The target is a dinitrogenase iron-molybdenum cofactor biosynthesis protein from Bacteroidota. The site on it is mostly helical, bordered by a strand and a short loop, and the binder is a nanobody. Every structure and outcome here is computed, and none has been measured.

Target sequence: MKIAFAIQKQEGWDSIINSRFGRTENFALYDEKSDSFSYKSNEENVDAGHGAGIQASQIVVNFGAEVVITGGSYGPKAFDVLKAAKIKTFSQVGEITLKEAYKNFKANKYSETLESDK

Starting nanobody: QVQLVESGGGLVQAGGSLRLSCGASGTTLEIQYGGWYRQASGKQRELVASILSIGIAVYADSVKGRFTISRDNAKNTVYLQMNSLKPEDTAVYYCKAGFDSGRGYLFYWGQGTQVTVSS

Numbering is sequential along each chain, with no antibody scheme applied. The target's central helix offers polar Gln55, Gln58 and Asn62 among nonpolar Ile54, Ile59 and Val61. The nanobody's CDR2 loop reaches target Val81, Ala84 and Ala85, while CDR3 runs past target Lys40, Ser41 and Glu44. Each variant makes swaps in the parent, the best nanobody so far.

Is Gln32→Ile + Ser50→Phe + Lys96→Thr deleterious to predicted binding? Yes, severely, and the variant cannot be placed reliably on the target. In the parent, binder Gln32 rests against target Gln58, and binder Lys96 hydrogen-bonds to target Gln55. Threonine may be too short for that bond, and phenylalanine may crowd target Ile54, which the serine only grazes.

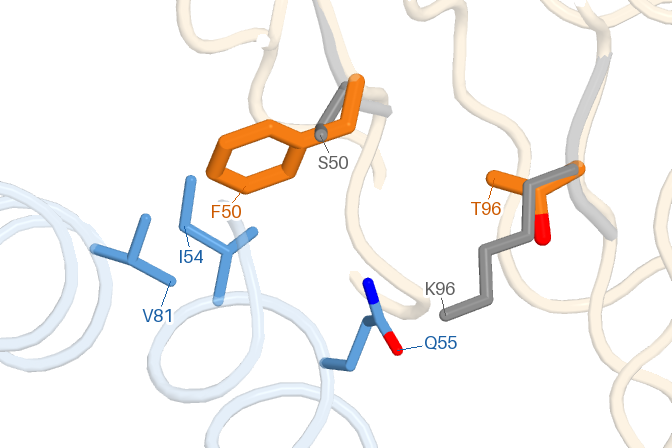
Ser50→Phe + Lys96→Thr laid onto the parent's pose, with old side chains gray, new ones orange, and target Ile54, Gln55 and Val81 blue. Each close-up shows one of several predicted models, with close polar atoms joined by dashes; the text counts only contacts that most of the models share.

Is the Leu52→Pro + Tyr59→Phe variant expected to bind worse than the parent? Yes, far worse, with no dependable docking. Binder Leu52 lies against target Gln58 and Val81, and proline would probably shrink that contact and constrain CDR2. Binder Tyr59 bonds to target Lys77 through its backbone, which phenylalanine shares, so proline is the likelier cause.

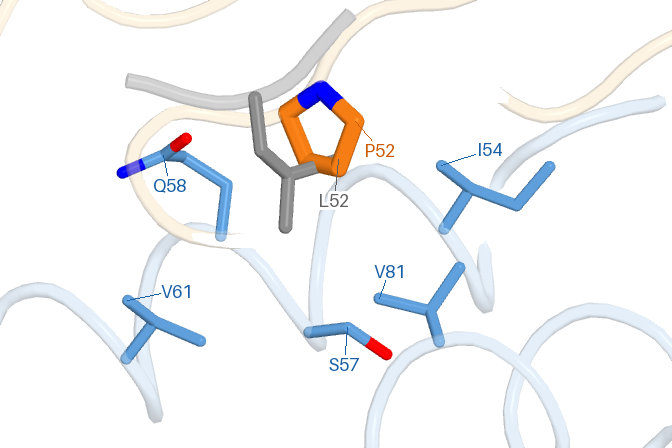
Leu52→Pro laid onto the parent's pose, near target Gln58, Val61 and Val81.

Would Gln32→Asn + Ile56→Leu leave the nanobody binding any differently? No, predicted binding is essentially unchanged, and the parent stays. Asparagine trades packing for hydrogen bonds to target Gln58 and Asn62, while leucine shifts from target Ala84 and Ala85 to Val81 and Ala84. Losses elsewhere, including the backbone bond to target Lys77, may offset any gain.

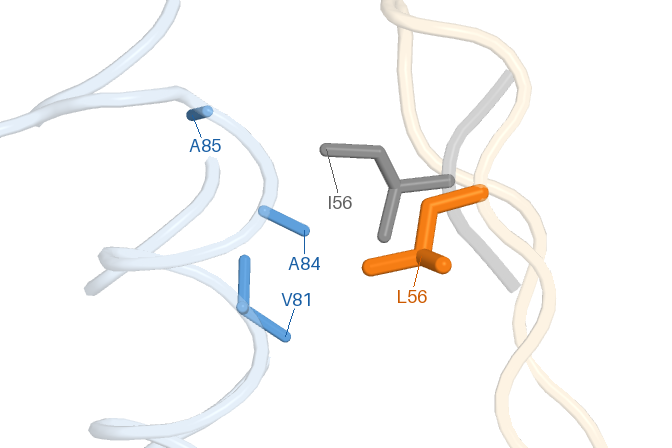
Ile56→Leu beside target Val81, Ala84 and Ala85.

Does Leu106→Tyr harm modelled binding? No, it is neutral, and the parent is kept. Both side chains merely brush target Glu44, so the ring apparently finds little to do.

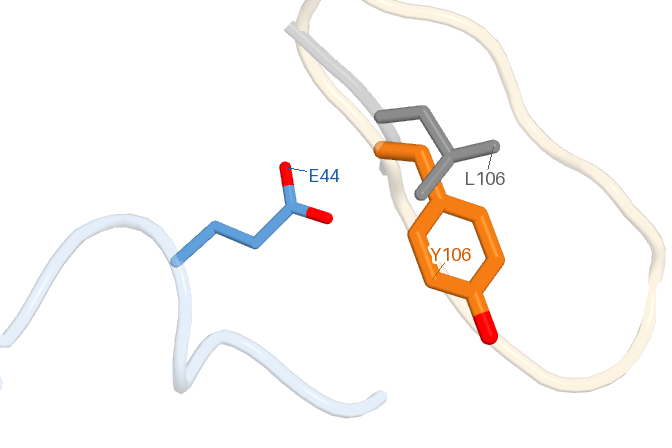
Leu106→Tyr beside target Glu44.

Is Tyr59→Gly + Phe107→Leu a poorer predicted binder than the parent? Yes, much poorer, and its position becomes uncertain. Binder Phe107 lies against target Gln55 and makes a backbone bond to target Glu44. Leucine offers less flat surface, and glycine may loosen the backbone that meets target Lys77, though the effects cannot be separated.

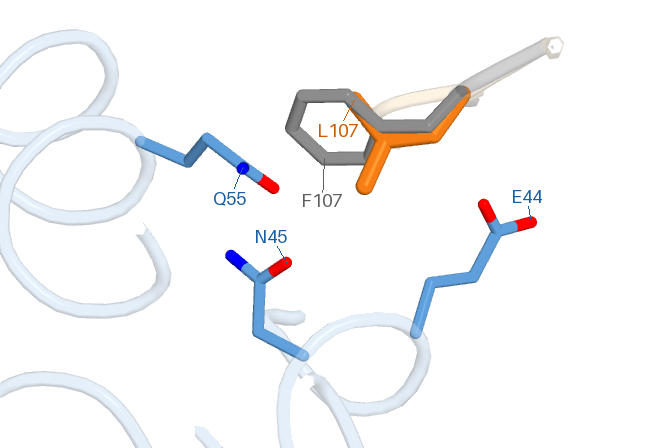
Phe107→Leu laid onto the parent's pose, near target Glu44, Asn45 and Gln55.

Would Tyr105→Phe + Phe107→Trp change how the nanobody binds? Yes, it is predicted to bind more strongly, and this variant becomes the parent. Binder Phe105 gives up the hydrogen bond to target Gln58 but still covers target Gln58, Ile59 and Asn62. Binder Trp107 extends the old ring's packing from target Gln55 to Glu44 and Ile59. That broader coverage plausibly outweighs the losses, which include binder Tyr37's bond to target His50, but neither swap is tested alone.

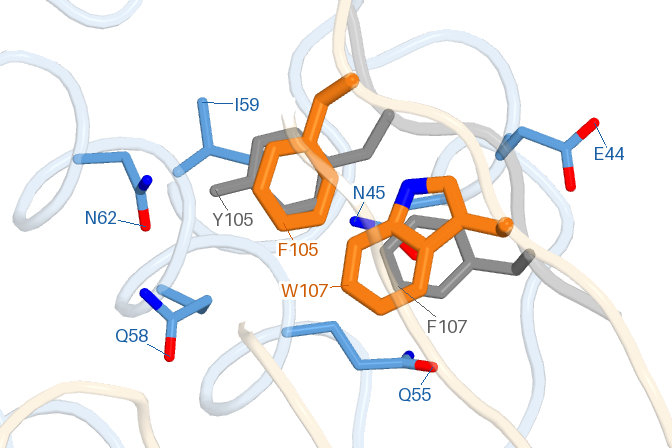
Tyr105→Phe + Phe107→Trp with target Glu44, Gln55, Gln58, Ile59 and Asn62.

Is Arg103→Asp + Gly104→Arg + Leu106→Tyr deleterious? No, it is computed to be advantageous, and all three swaps carry forward. None of these positions holds a steady contact in the parent. Now binder Asp103 pairs backbone to backbone with target Ser41, while binder Arg104 leans on that serine and forms a salt bridge with target Glu44. Binder Lys96 also gains a bond to target Asn45. Since Leu106→Tyr is neutral alone in the earlier parent, the other swaps probably matter more, perhaps by settling CDR3 against the strand.

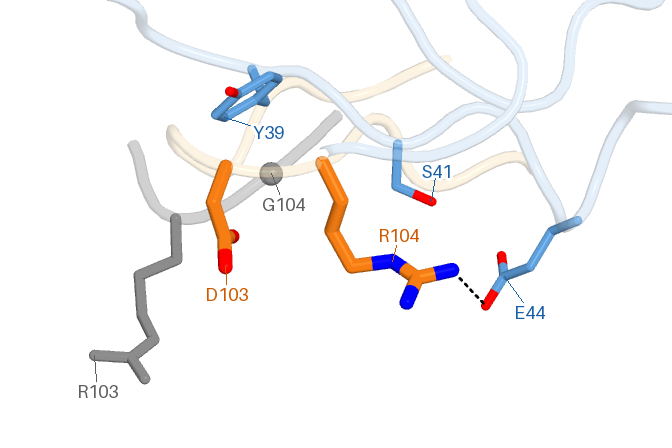
Arg103→Asp + Gly104→Arg with target Tyr39, Ser41 and Glu44.

Is the Ile56→Pro + Asp100→Ser variant worse at binding than this parent? Yes, far worse in the prediction, which yields no trustworthy complex. Binder Ile56 covers target Ala84 and Ala85, and binder Asp100 forms a salt bridge with target Lys40 and a hydrogen bond with target Asn62. Serine lacks the charge, and proline may distort CDR2.

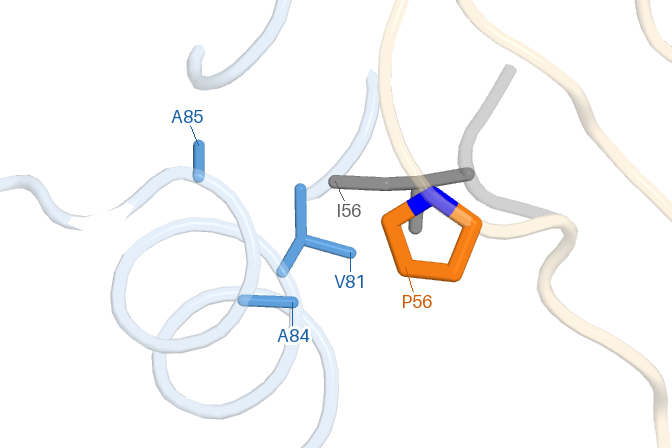
Ile56→Pro laid onto the parent's pose, near target Val81, Ala84 and Ala85.

Would Asp100→Pro + Arg104→Leu alter predicted binding? Yes, it weakens greatly. The salt bridges to target Lys40 and Glu44 vanish, leaving proline just skimming target Asn62 and leucine just skimming Lys40. Nonpolar replacements seem ill suited to this charged edge of the site.

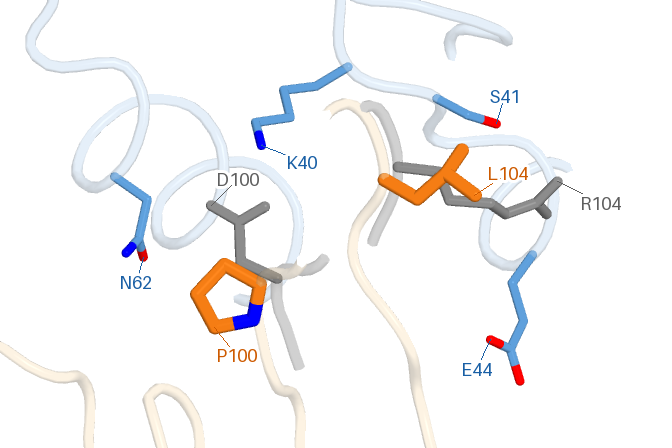
Asp100→Pro + Arg104→Leu with target Lys40, Ser41, Glu44 and Asn62.

Does Ile56→Trp + Gly102→Tyr + Arg104→Ile damage expected binding? Yes, badly, and no convincing arrangement emerges. Tryptophan may be too large for the spot beside target Ala84 and Ala85. Tyrosine could disturb the turn where binder Gly102 makes a backbone bond to target Lys40, and isoleucine cannot keep the salt bridge to target Glu44.

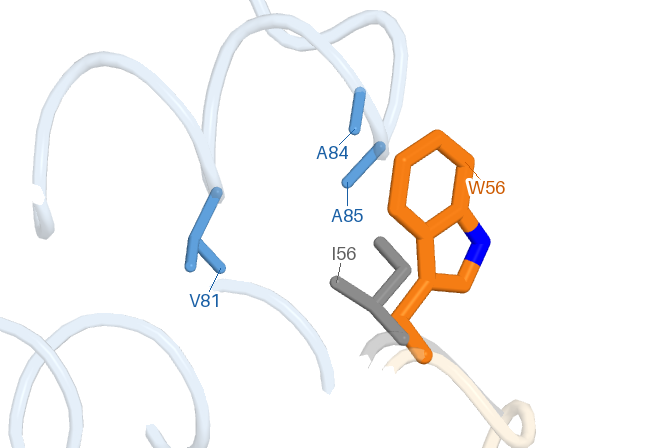
Ile56→Trp laid onto the parent's pose, near target Val81, Ala84 and Ala85.

Is Leu52→Arg + Asp100→Lys + Asp103→Ser predicted to bind less well than the parent? Yes, far less well, without a reliable placement. Arginine brings charge to the leucine's seat against target Val81, and lysine would face the like charge of target Lys40. Serine seems the mildest swap, since binder Asp103 meets target Ser41 through its backbone.

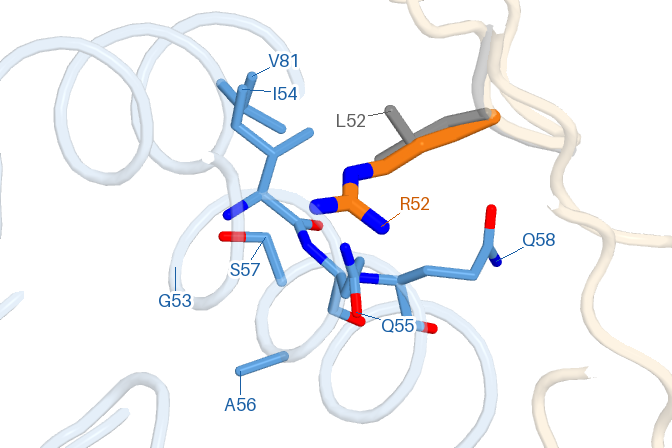
Leu52→Arg laid onto the parent's pose, near target Ile54, Gln58 and Val81.

Would Ser53→Arg + Lys96→Thr + Asp103→Glu make a difference to binding? Yes, modelled binding is much weaker, and the complex is too uncertain to read. Little binder Ser53 bonds to target Gln58 through backbone and side chain, a fit arginine may not match. Threonine probably cannot reach the lysine's partners, target Asn45 and Gln55. Both variants carrying Lys96→Thr fare badly, though neither isolates it.

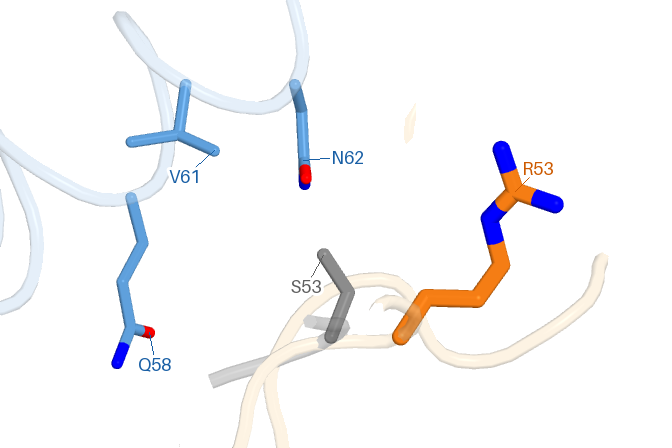
Ser53→Arg with target Gln58, Val61 and Asn62.

Is Ser101→Ala deleterious to predicted binding? No, it is advantageous, and the variant becomes the parent. Neither residue touches the target steadily, and some contacts elsewhere lapse, including binder Lys96's bond to target Asn45. The contacts do not explain this gain.

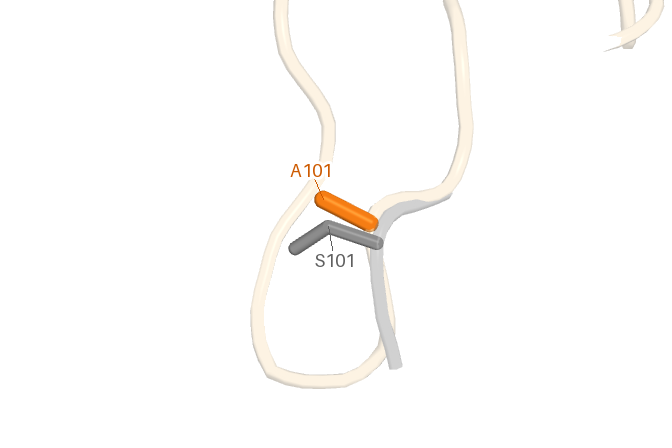
Ser101→Ala, with no target residue close enough to be drawn.

Is the Tyr33→Glu + Gly102→Arg variant worse at binding than the new parent? Yes, it is computed to be worse. Binder Tyr33 lies across target Gln55 and Gln58, whereas glutamate sits against target Ile54 and Gln58. Arginine preserves the backbone bond to target Lys40. The cost may come from losing the ring, or from placing a positive charge near that lysine.

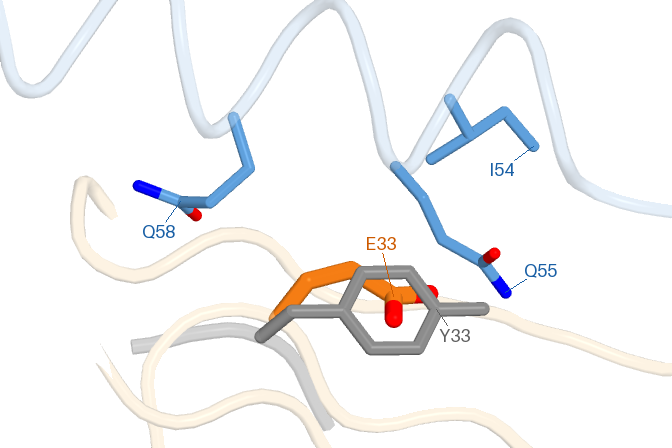
Tyr33→Glu with target Ile54, Gln55 and Gln58.

Would Trp107→Asn leave the nanobody binding any differently? Yes, more weakly, by prediction. Asparagine keeps the backbone bond to target Glu44 and hydrogen-bonds to target Asn45 and Gln55, but the ring's packing against these residues disappears. Binder Tyr37 also loses its bond to target Gln55. This lone swap suggests that broad contact is worth more here than added hydrogen bonds, even on a polar surface.

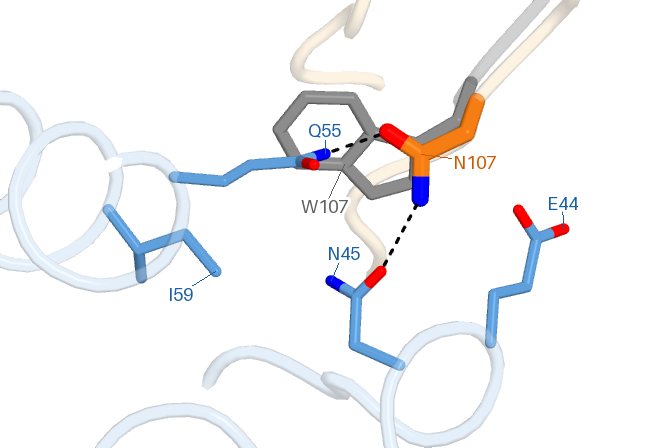
Trp107→Asn with target Glu44, Asn45, Gln55 and Ile59.

Does Val58→Trp + Asp100→Trp hurt modelled binding? Yes, greatly, and the nanobody finds no assured position. Binder Val58 fits against target Ile54 and Lys77, where tryptophan may lack room. The other tryptophan removes the carboxylate that engages target Lys40 and Asn62.

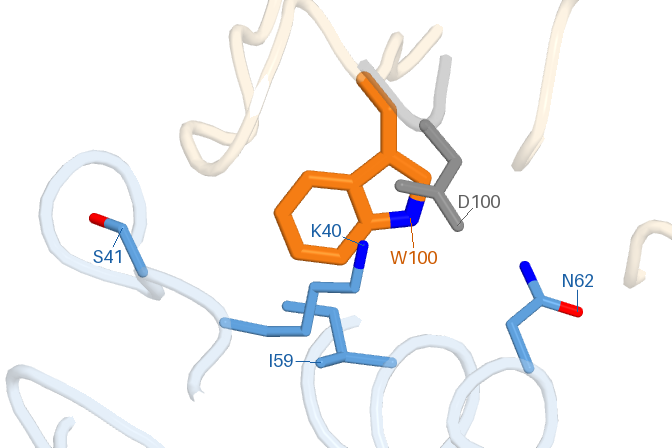
Asp100→Trp with target Lys40, Ser41, Ile59 and Asn62.

Is Ser53→His + Phe105→Tyr expected to bind worse than the parent? Yes, worse. Histidine retains the bonds to target Gln58 and adds packing there and on target Val61 and Asn62, while tyrosine bonds to target Gln58 and Asn62. Meanwhile binder Gln32 loses its hold on that same pair, so the larger side chains may be displacing a useful neighbor.

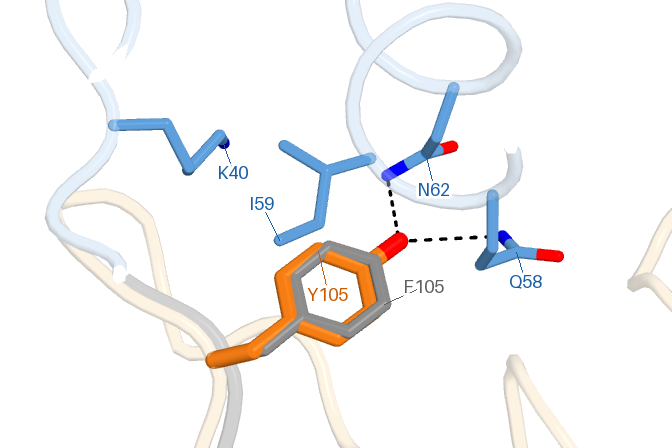
Phe105→Tyr with target Lys40, Gln58, Ile59 and Asn62.

Would Leu52→Phe + Asp103→Ala + Tyr106→Phe change predicted binding? Yes, it becomes far weaker, and the parent stands. Binder Phe52 adds target Ile54 to the leucine's contacts, and the swapped CDR3 positions keep theirs. However, binder Ile54 leaves target Val61, and binder Ile56 leaves target Ala85. The ring may shift CDR2, but the contacts hardly account for so large a drop.

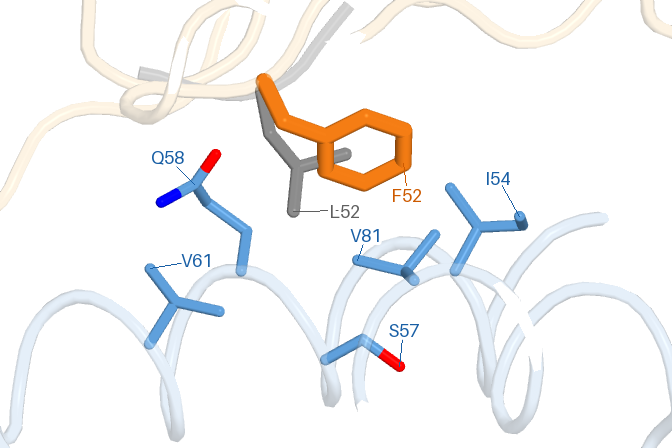
Leu52→Phe with target Ile54, Gln58, Val61 and Val81.

The best design carries Ser101→Ala + Arg103→Asp + Gly104→Arg + Tyr105→Phe + Leu106→Tyr + Phe107→Trp, all in CDR3. It is predicted to bind far better than the start, with a confidently modelled interface.

Final nanobody: QVQLVESGGGLVQAGGSLRLSCGASGTTLEIQYGGWYRQASGKQRELVASILSIGIAVYADSVKGRFTISRDNAKNTVYLQMNSLKPEDTAVYYCKAGFDAGDRFYWYWGQGTQVTVSS

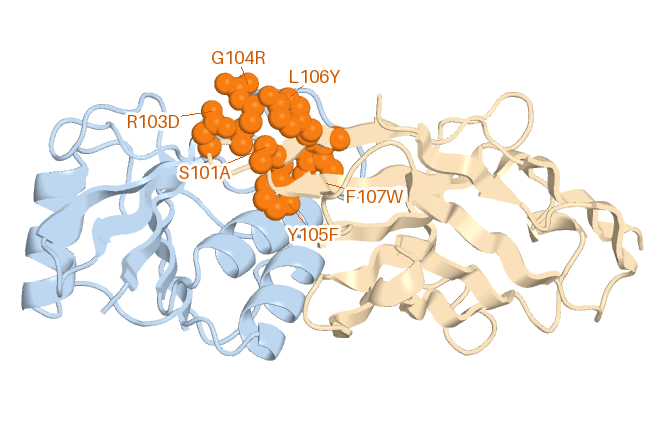
The whole final complex, with the target pale blue, the binder pale orange, and side chains that differ from the start as orange spheres.

The predictions favor a binder that covers the target's central helix with aromatic rings: Tyr33, Phe105 and Trp107, the last having the most direct evidence. Around them, polar binder residues supply hydrogen bonds, Tyr37 and Lys96 to target Gln55, a small Ser53 to target Gln58, and Gln32 to target Asn62. In CDR2, they favor moderately sized aliphatic side chains at binder positions 52, 54, 56 and 58, facing the target's nonpolar patch of Ile54, Val61, Val81, Ala84 and Ala85.

Along the strand, they favor an acid at binder position 100 opposite target Lys40, alanine at 101, and backbone bonds from binder Gly102 and Asp103. Binder Arg104 belongs to the favored combination too, although in the final model it only rests on target Ser41, without the salt bridge.

The predictions disfavor proline or bulky side chains at the CDR2 contacts, a small polar residue in place of binder Trp107, and the loss of binder Asp100 or Lys96. Apart from the tryptophan, these warnings rest on combined swaps, so the blame on any one position remains an inference.